# An antibody Fv against a drug:proton antiporter

The starting design is an antibody Fv that sits against a helix, the following loop and nearby strands of a drug:proton antiporter from Pseudomonadota (the sequence may be just one domain). Every structure and every effect on binding described here is computed, not measured.

Target sequence: MSHPTFVLLYVDSPARSEKFYTKLLGTPAIESSPTFALFALQPGLMLGLWQRDGVEPAASAPAGGNELAFAVENNEAVLATDPDGHRLRVFAPAK

Starting design: VH: QVQLVQSGAEVKKPGSSVKVSCKASGGILDDDIISWVRQAPGQGLEWMGGIFLEIRMTNYAQKFQGRVTITADESSAYMELSSLRSEDTAVYYCATLELIDNSLVLLYWGQGTLVTVSS VL: DIQMTQSPSTLSASVGDRVTITCRASQNIRDFLAWYQQKPGKAPNLLIYKASKLHTGVPSRFSGSGSGTEFTLTISSLQPDDLATYYCQQNRYGVTFGQGTKVEVK

Folding the sequences together gives this model.
């Protein structure tokens, strides 16, 4: 059984979002163009940042409706947003 | 131009913790990544972790996961290392991790803080 | 984790010599490599980023080359001010330093 290999976020500016996610993830994009940026999250799973206005079929929802959640050890809980308003949630799992 | 000023040298006993501060002189830290790098006497540089100040998200080197905690307030970043051992004797640097040409580089460095762990 | 291996560990050279330091990555890091200079008792300073691009204010006698897994820092004519320890650092998979190369006067 296959599983998703890409999670795609629609963004207004791939270049702006690429800079933000390079800082967030601590790694450069593996692909970068005016309309798309791609990050490897872990083996077999990637994050794509796709220019909203160039998406086919056309996007039916505004940017910013998605959330990325990070489970971390011994860190403060965080709720923040990326440049398009996508939520970023950092939390420590209950012990 | 950013100047990073670190707290002073410390002498600690094994098993205790140390917290080193790093203050940006005249600058605002809110868009920066602050990293911590250590250097044992006569040894090389070792990245410990960093904090993306805008959202206060941390990334830690696997070697230090579970022993290091990096935090920040409006003017300063902090690195706390717990369960100290003699091998943790080192100079601890903070540095800005900056994005230049899509590459993260350590650009502005603090003066270093000597932490000595001895019984 | 990715390993970065520098060679040589120590190098003795005279003022005016051409100095070459190599850095090898355990995995392909493309051109995401930086070089730093550290003088005794001082914090490191950035020399080169993106394998070959000179940081502002760095003398032109410094140059970097390479991609993939093999990288070189070259000092075309060693000056007294260049006596230091040099570190490579990869930034494709987090941040990892090489172990350093100490440059000494013969």
């Amino acid at each position: 059984m296959s599983h998703p290999t890409f999670v795609l976020l629609y963004v207004d500016s791939p270049a702006r979002s690429e800079k933000f996610y390079t800082k967030l993830l601590g790694t450069p994009a593996i692909e970068s163009s005016p309309t798309f940026a791609l990050f490897a999250l872990q083996p077999g799973l990637m994050l794509g940042l796709w220019q909203r206005d160039g998406v086919e079929p056309a996007a039916s929802a505004p940017a910013g409706g998605n959330e990325l959640a990070f489970a971390v050890e011994n860190n403060e809980a965080v709720l923040a947003t990326d440049p398009d308003g996508h939520r970023l949630r950092v939390f420590a799992p209950a012990k | 131009q950013v100047q990073l000023v670190q707290s002073g040298a410390e002498v600690k006993k094994p098993g205790s913790s140390v917290k080193v501060s790093c203050k940006a002189s005249g600058g605002i830290l809110d868009d920066d990544i602050i990293s911590w790098v250590r250097q044992a006497p006569g040894q090389g540089l070792e990245w410990m972790g960093g904090i993306f100040l805008e959202i206060r998200m941390t990334n830690y080197a696997q070697k230090f996961q579970g022993r290091v905690t990096i935090t920040a307030d409006e003017s300063s970043a902090y690195m706390e290392l717990s369960s100290l051992r003699s091998e943790d004797t080192a100079v601890y640097y903070c540095a800005t991790l900056e994005l230049i040409d899509n590459s993260l580089v350590l650009l502005y460095w603090g003066q270093g803080t000597l932490v000595t762990v001895s019984s | 984790d990715i390993q970065m291996t520098q060679s040589p560990s120590t190098l003795s050279a005279s003022v005016g010599d051409r100095v070459t330091i190599t850095c090898r990555a355990s995995q392909n890091i493309r051109d995401f490599l930086a070089w730093y200079q550290q003088k005794p008792g001082k914090a490191p300073n950035l020399l080169i980023y993106k394998a070959s691009k000179l940081h502002t204010g760095v003398p032109s006698r410094f140059s970097g080359s390479g991609s993939g897994t093999e990288f070189t820092l070259t000092i075309s004519s060693l000056q007294p001010d260049d006596l230091a320890t040099y570190y490579c650092q990869q930034n494709r998979y987090g941040v990892t330093f090489g172990q350093g190369t100490k440059v000494e006067v013969k």

Binder residues are marked HC (heavy chain) or LC (light chain), and unmarked residues belong to the target. Numbering is sequential along each chain.

CDR-H2 covers a hydrophobic patch. HC Phe52 lies against target Phe20, Lys23 and Leu24, HC Glu54 against Phe20, HC Ile55 against Leu24 and Ala80, and HC Met57 against Leu24, Phe70 and Val90. Along the helix, HC Ile33 meets Lys23, HC Leu99 meets Lys19 and Thr22, and HC Asn102 hydrogen-bonds to Glu18. HC Leu104 spans Thr22 and Gly26. At the loop, LC Phe32 and LC Arg92 rest on Pro28, and the latter's backbone bonds to Thr27.

Each round modifies the running best, initially this design.

## Round 1: HC F52L + HC M57I + HC T58N

What happens when these CDR-H2 positions change together?

The variant underperforms the running best by a wide margin in silico. HC Leu52 keeps Leu24 but loses Phe20 and Lys23, while HC Ile57 keeps Phe70 and Val90 but loses Leu24. HC position 58 makes no lasting contact either way. Elsewhere, HC Ile55 gains Leu79 and the bond to Glu18 disappears. Thinner packing on the helix is a likely cause.

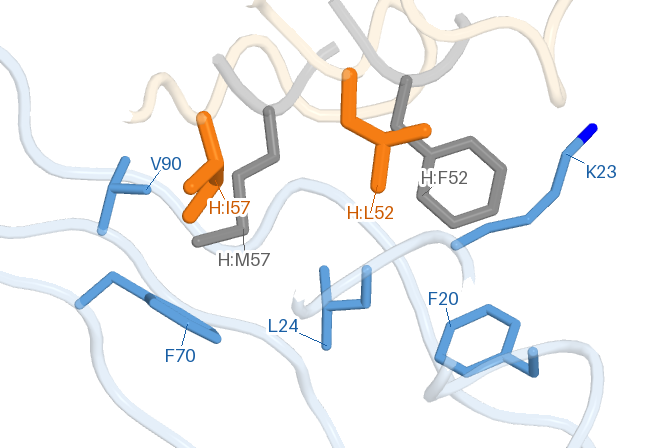
HC F52L + HC M57I beside target Phe20, Lys23, Leu24, Phe70 and Val90, with old side chains gray, new ones orange and target residues blue. Here and below, any dashes link polar atoms that lie close in one sampled model; the description keeps to bonds found in a majority of the models.

## Round 2: HC R56G + HC L99A + HC N102H

How do two smaller residues and a histidine fare?

They underperform in silico. HC Ala99 cannot reach Lys19 and Thr22 as leucine does, and HC Met57 slips off Leu24. HC His102 preserves the bond to Glu18, and HC position 56 has no stable contact to lose, so the missing hydrophobic contacts look the more plausible explanation.

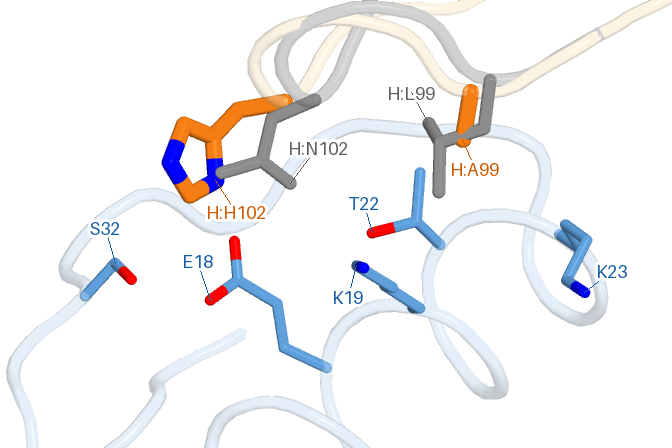
HC L99A + HC N102H near target Glu18, Lys19, Thr22 and Lys23.

## Round 3: HC E54S + HC I55V + HC N102S + LC R30S

What does shortening four side chains do?

The design holds level in silico, and the running best stays. HC Val55 trades Leu24 for Phe20 and keeps Ala80. HC Ser54 only grazes Phe20, HC Ser102 gives up the bond to Glu18, and LC Ser30 loses a faint touch on Ala29 and Ile30. Either these contacts matter little or the valine's new packing offsets them.

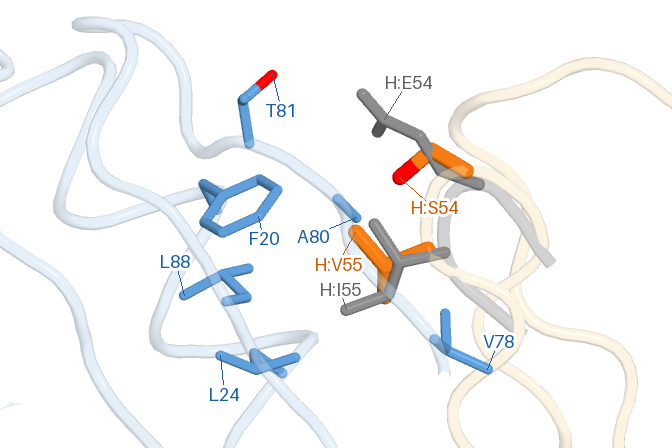
HC E54S + HC I55V with target Phe20, Leu24 and Ala80.

## Round 4: HC E54I + HC N102G + HC L104I + LC R92Y

Where does this less polar combination land?

It underperforms heavily in silico. HC Ile104 and LC Tyr92 retain their predecessors' contacts, but HC Ile54 merely brushes Phe20 and HC Gly102 loses the bond to Glu18. HC Phe52 also leaves Phe20, and HC Ile55 leaves Ala80. A loosened CDR-H2 may outweigh a new salt bridge between HC Asp31 and Lys23.

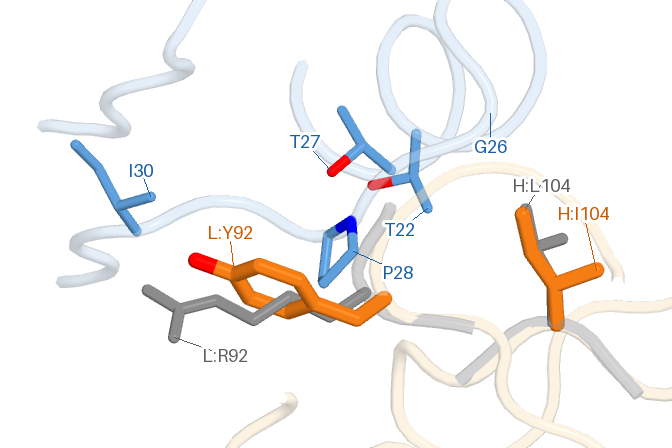
HC L104I + LC R92Y against target Thr22, Gly26, Thr27 and Pro28.

## Round 5: HC M57V + HC L99D + LC F32Y + LC R92I

What follows from two replacements on each chain?

In silico, the result underperforms. HC Val57 reaches Leu24 and Leu79 but no longer Phe70 or Val90. The short, charged HC Asp99 loses Lys19 and scarcely meets Thr22. LC Tyr32 stays on Pro28, whereas LC Ile92 keeps only its backbone bond to Thr27. The Glu18 bond goes too, so several losses could contribute.

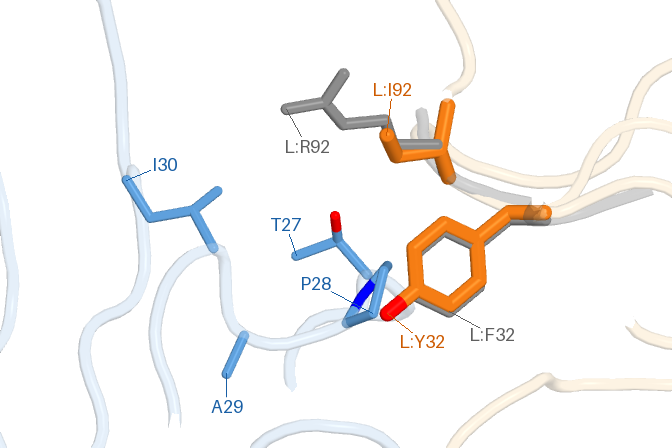
LC F32Y + LC R92I beside target Thr27, Pro28, Ala29 and Ile30.

## Round 6: HC F52V + HC L99H + LC Y93W

What if one aromatic side chain is removed, one added and one enlarged?

This set underperforms severely in silico. The binder cannot be placed reliably, leaving its new contacts unknown. Valine is probably too small to cover Phe20, Lys23 and Leu24 as HC Phe52 does, but the other replacements may share the blame.

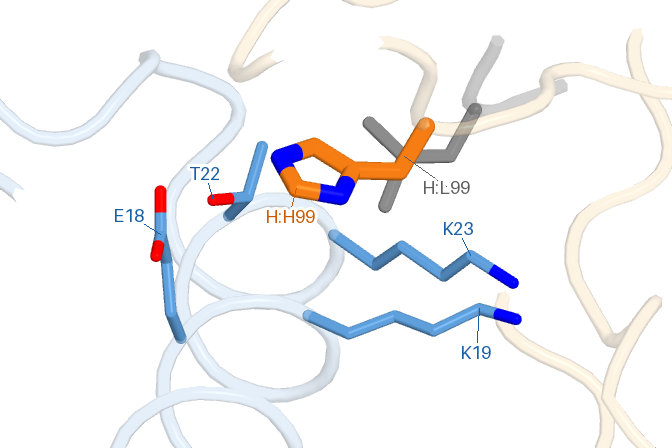
HC L99H near target Glu18, Lys19, Thr22 and Lys23.

## Round 7: HC I33A + HC M57L + LC N91S

How does the interface respond to alanine, leucine and serine here?

The design greatly underperforms in silico. HC Ala33 hardly reaches Lys23, and HC Leu57 holds Phe70 without Leu24 or Val90. LC position 91 only skims the target loop, before and after. Leucine is hydrophobic like methionine, so its lost contacts suggest that shape and reach also count at HC position 57.

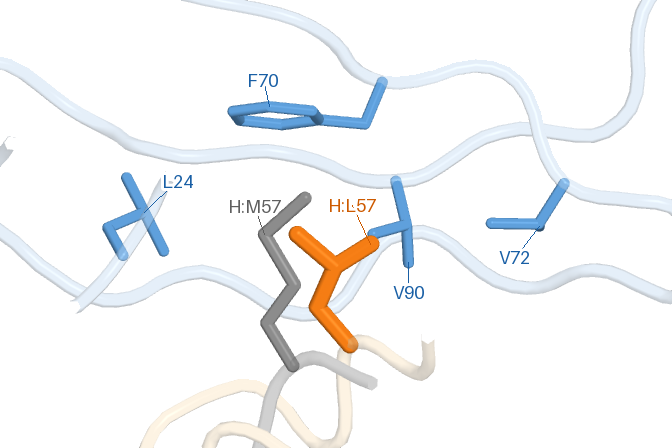
HC M57L among target Leu24, Phe70, Val72 and Val90.

## Round 8: HC F52L + HC L99S + LC Y93H

How does HC Leu52 do with different partners?

Again the variant underperforms badly in silico, this time without a dependable pose. The original LC Tyr93 only brushes Thr27, whereas HC Phe52 and HC Leu99 both press on the helix, making their removal the likelier cause.

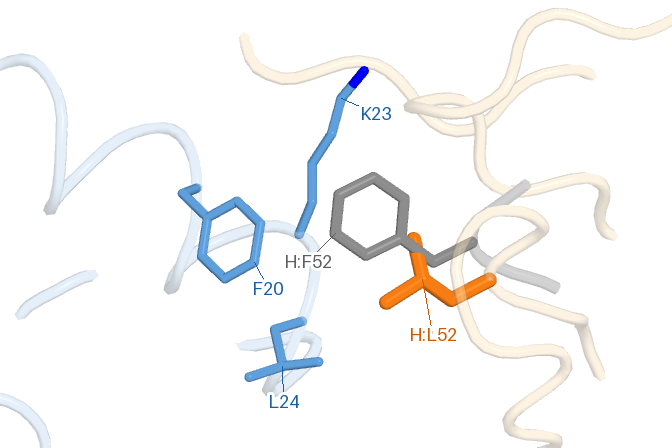
HC F52L facing target Phe20, Lys23 and Leu24.

## Round 9: HC T58I + HC L99E + LC R92Q

What comes of a set that puts glutamate near the helix lysines?

It underperforms in silico. HC Glu99 forms a salt bridge with Lys19 and lies against Thr22 and Lys23. LC Gln92 keeps the backbone bond to Thr27 but loses Pro28, and HC Ile58 stays unengaged. The charge pair may not repay the cost of shedding water, or the loss at Pro28 may dominate.

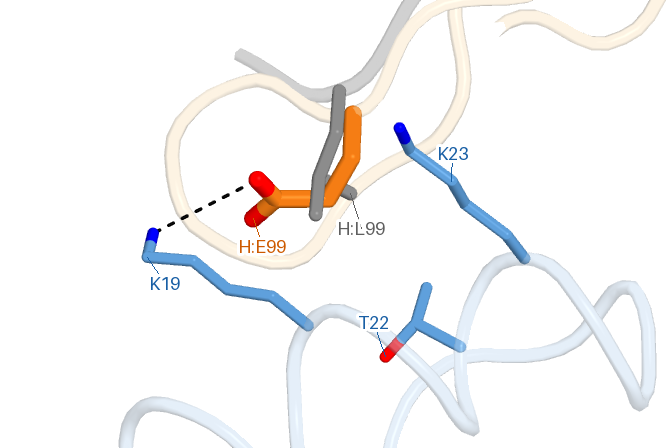
HC L99E alongside target Lys19, Thr22 and Lys23.

## Round 10: HC M57F + HC L99S + HC N102K + HC L104A

What does a new ring in CDR-H2 do alongside a reworked CDR-H3?

The combination underperforms sharply in silico and yields no trustworthy pose. The CDR-H3 side chains that met Glu18, Lys19, Thr22 and Gly26 all change at once, which could undo the grip on the helix. The effect of HC Phe57 cannot be separated out.

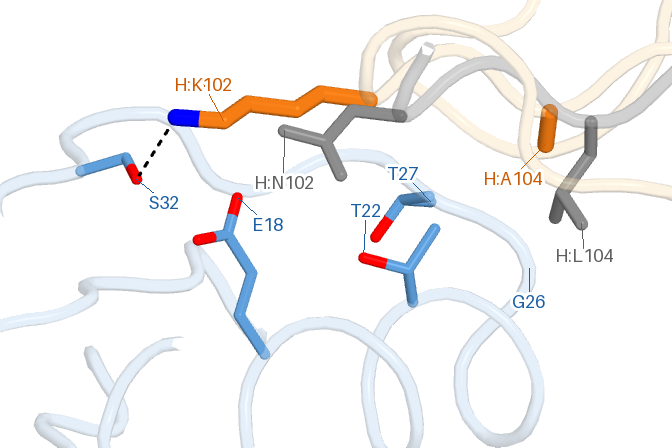
HC N102K + HC L104A with target Glu18, Thr22, Gly26 and Thr27.

## Round 11: HC D31Y + HC I33A + HC M57P

How do two CDR-H1 replacements and a proline play out?

They underperform by a long way in silico, and the binder's position is uncertain. Alanine offers Lys23 less surface than HC Ile33 does, while proline lacks methionine's reach and restricts the backbone. Both are plausible causes, but no new contacts are available to check.

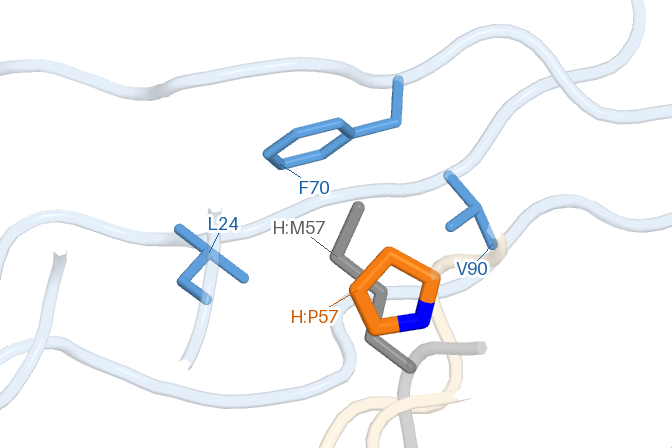
HC M57P next to target Leu24, Phe70 and Val90.

## Round 12: HC M57F + HC V105N + LC F32Y

What happens when two previously tried aromatics join an asparagine?

This design outperforms the running best in silico, and all three replacements carry forward. HC Phe57 keeps methionine's contacts with Leu24, Phe70 and Val90, and its broad, rigid ring may fill that patch better. LC Tyr32 remains on Pro28, and HC position 105 has no regular partner. LC Arg30 gains a hydrogen bond to the backbone of target Ile30, while the Glu18 bond is lost. No single replacement can take the credit.

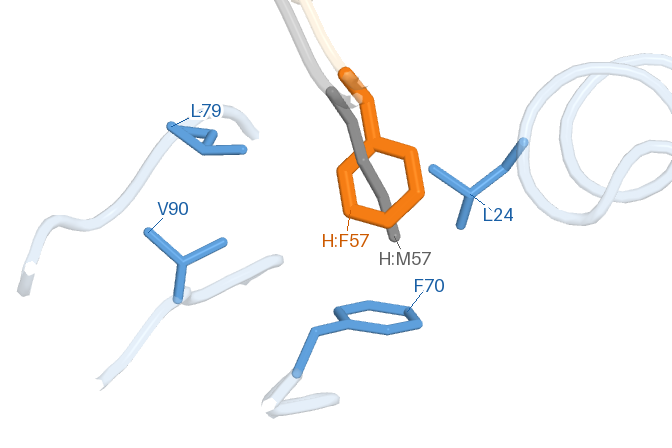
HC M57F among target Leu24, Phe70, Leu79 and Val90.

## Round 13: HC D32T + HC N59F + LC R92F

What do a threonine and two further phenylalanines bring?

The variant roughly ties the new running best in silico and is not kept. HC Phe59 replaces asparagine's hydrogen bond to the Leu24 backbone with nonpolar contact. LC Phe92 adds Pro28 and keeps the bond to Thr27, while HC Thr32 stays unengaged. However, HC Leu104 loses Gly26 and LC Arg30 loses its bond, so gains and losses may cancel.

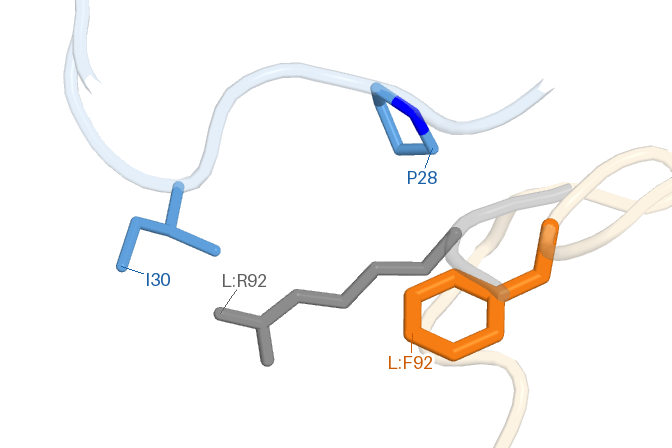
LC R92F beside target Pro28 and Ile30.

## Round 14: HC F57V + HC L99G + LC Y32N + LC R92G

How does the design fare with smaller residues at four contact sites?

It underperforms steeply in silico. HC Val57 gives up Leu24, Phe70 and Val90, and HC Gly99 gives up Lys19, Thr22 and Lys23. LC Asn32 and LC Gly92 keep their contacts, but the hydrogen bonds from HC Asn59 and LC Arg30 vanish. A restored Glu18 bond and HC Leu104 reaching Lys23 apparently cannot compensate.

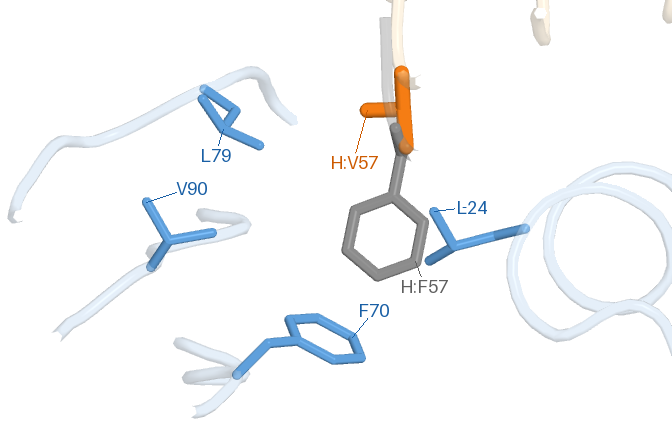
HC F57V with target Leu24, Phe70, Leu79 and Val90.

## Round 15: HC I33F + HC F52L + LC Y32T

What if phenylalanine moves from HC position 52 to 33 as LC Tyr32 shrinks?

In silico, the design underperforms markedly, with no reliable placement. The old residues covered Phe20, Lys23, Leu24 and Pro28. The result matches earlier removals of HC Phe52, although crowding near Lys23 or less cover for Pro28 could contribute.

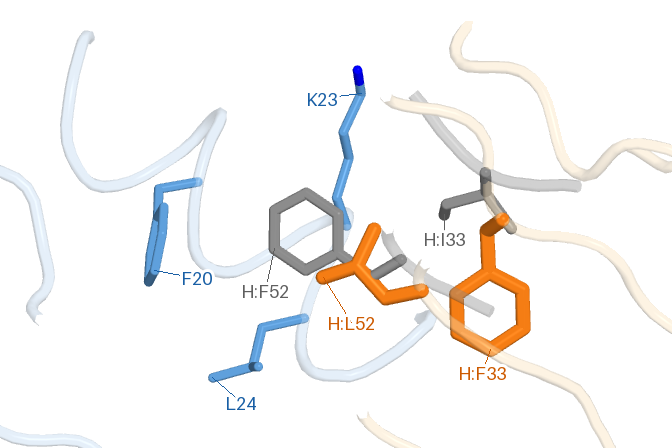
HC I33F + HC F52L near target Phe20, Lys23 and Leu24.

## Round 16: HC N59T + HC L104H + LC R30I + LC Y32Q

What results from changing the residues around the helix end and loop?

The variant underperforms drastically in silico, and its pose is too uncertain to read. HC Asn59 and LC Arg30 had bonded to the target backbone, while HC Leu104 and LC Tyr32 covered Thr22, Gly26 and Pro28. The new side chains may suit neither role.

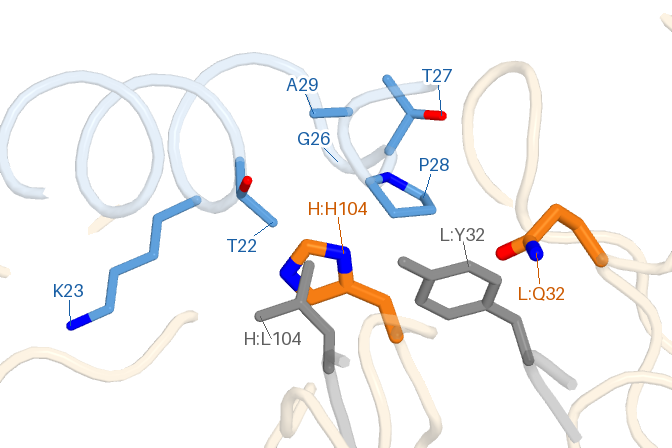
HC L104H + LC Y32Q along target Thr22, Gly26, Thr27 and Pro28.

## Round 17: HC I28F + HC I33V + HC I55V + HC L107G

How do two valines at the interface fare with two replacements outside it?

Together they outperform the running best in silico and are kept. HC Val33 still meets Lys23, and HC Val55 adds Phe20 to its Ala80 contact. HC Phe28 and HC Gly107, like their predecessors, have no persistent target contact. HC Asp31 gains a salt bridge with Lys23, and HC Asn102 bonds to and rests against Glu18. The loops may settle more snugly, though no replacement is tested alone.

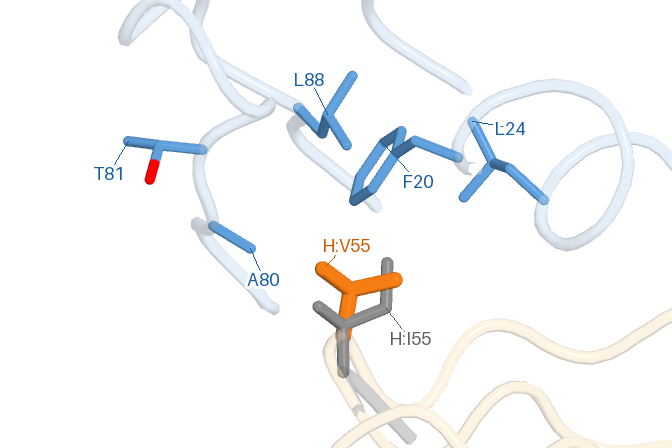
HC I55V among target Phe20, Leu24, Ala80, Thr81 and Leu88.

## The resulting design

The overall best is the round 17 design, carrying HC I28F + HC I33V + HC I55V + HC M57F + HC V105N + HC L107G + LC F32Y. It outperforms the start in silico, and its interface is predicted with moderate confidence.

Final sequence: VH: QVQLVQSGAEVKKPGSSVKVSCKASGGFLDDDVISWVRQAPGQGLEWMGGIFLEVRFTNYAQKFQGRVTITADESSAYMELSSLRSEDTAVYYCATLELIDNSLNLGYWGQGTLVTVSS VL: DIQMTQSPSTLSASVGDRVTITCRASQNIRDYLAWYQQKPGKAPNLLIYKASKLHTGVPSRFSGSGSGTEFTLTISSLQPDDLATYYCQQNRYGVTFGQGTKVEVK

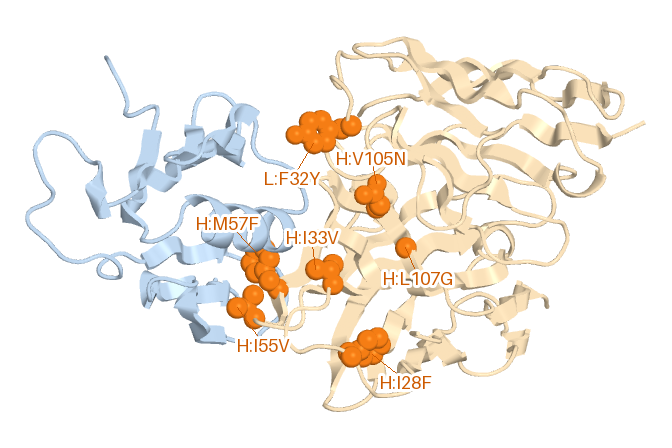
The whole final complex, with the target pale blue, the binder pale orange and side chains that differ from the start as orange spheres.

## What this target wants from a binder

Because replacements always come in groups, these preferences are inferences. The predictions favor an aromatic core in CDR-H2: HC Phe52 over Phe20, Lys23 and Leu24, and HC Phe57 across Leu24, Phe70 and Val90, a span methionine also covers. Around it they favor aliphatic side chains, with valine or isoleucine at HC positions 33 and 55 and leucine at HC positions 99 and 104. An aromatic ring at LC position 32 suits Pro28.

At the rim, the best model pairs HC Asp31 with Lys23, HC Asn102 with Glu18, and HC Asn59 and LC Arg30 with the target backbone. The Glu18 bond appears expendable, and the backbone bond from LC position 92 to Thr27 survives varied side chains.

The predictions disfavor sets that shrink HC Phe52, put a branched aliphatic residue or proline at HC position 57, or replace HC Leu99 or HC Leu104. The same goes for alanine or phenylalanine at HC position 33 and a nonaromatic polar residue at LC position 32. They favor adding salt bridges and hydrogen bonds only while the hydrophobic packing stays intact.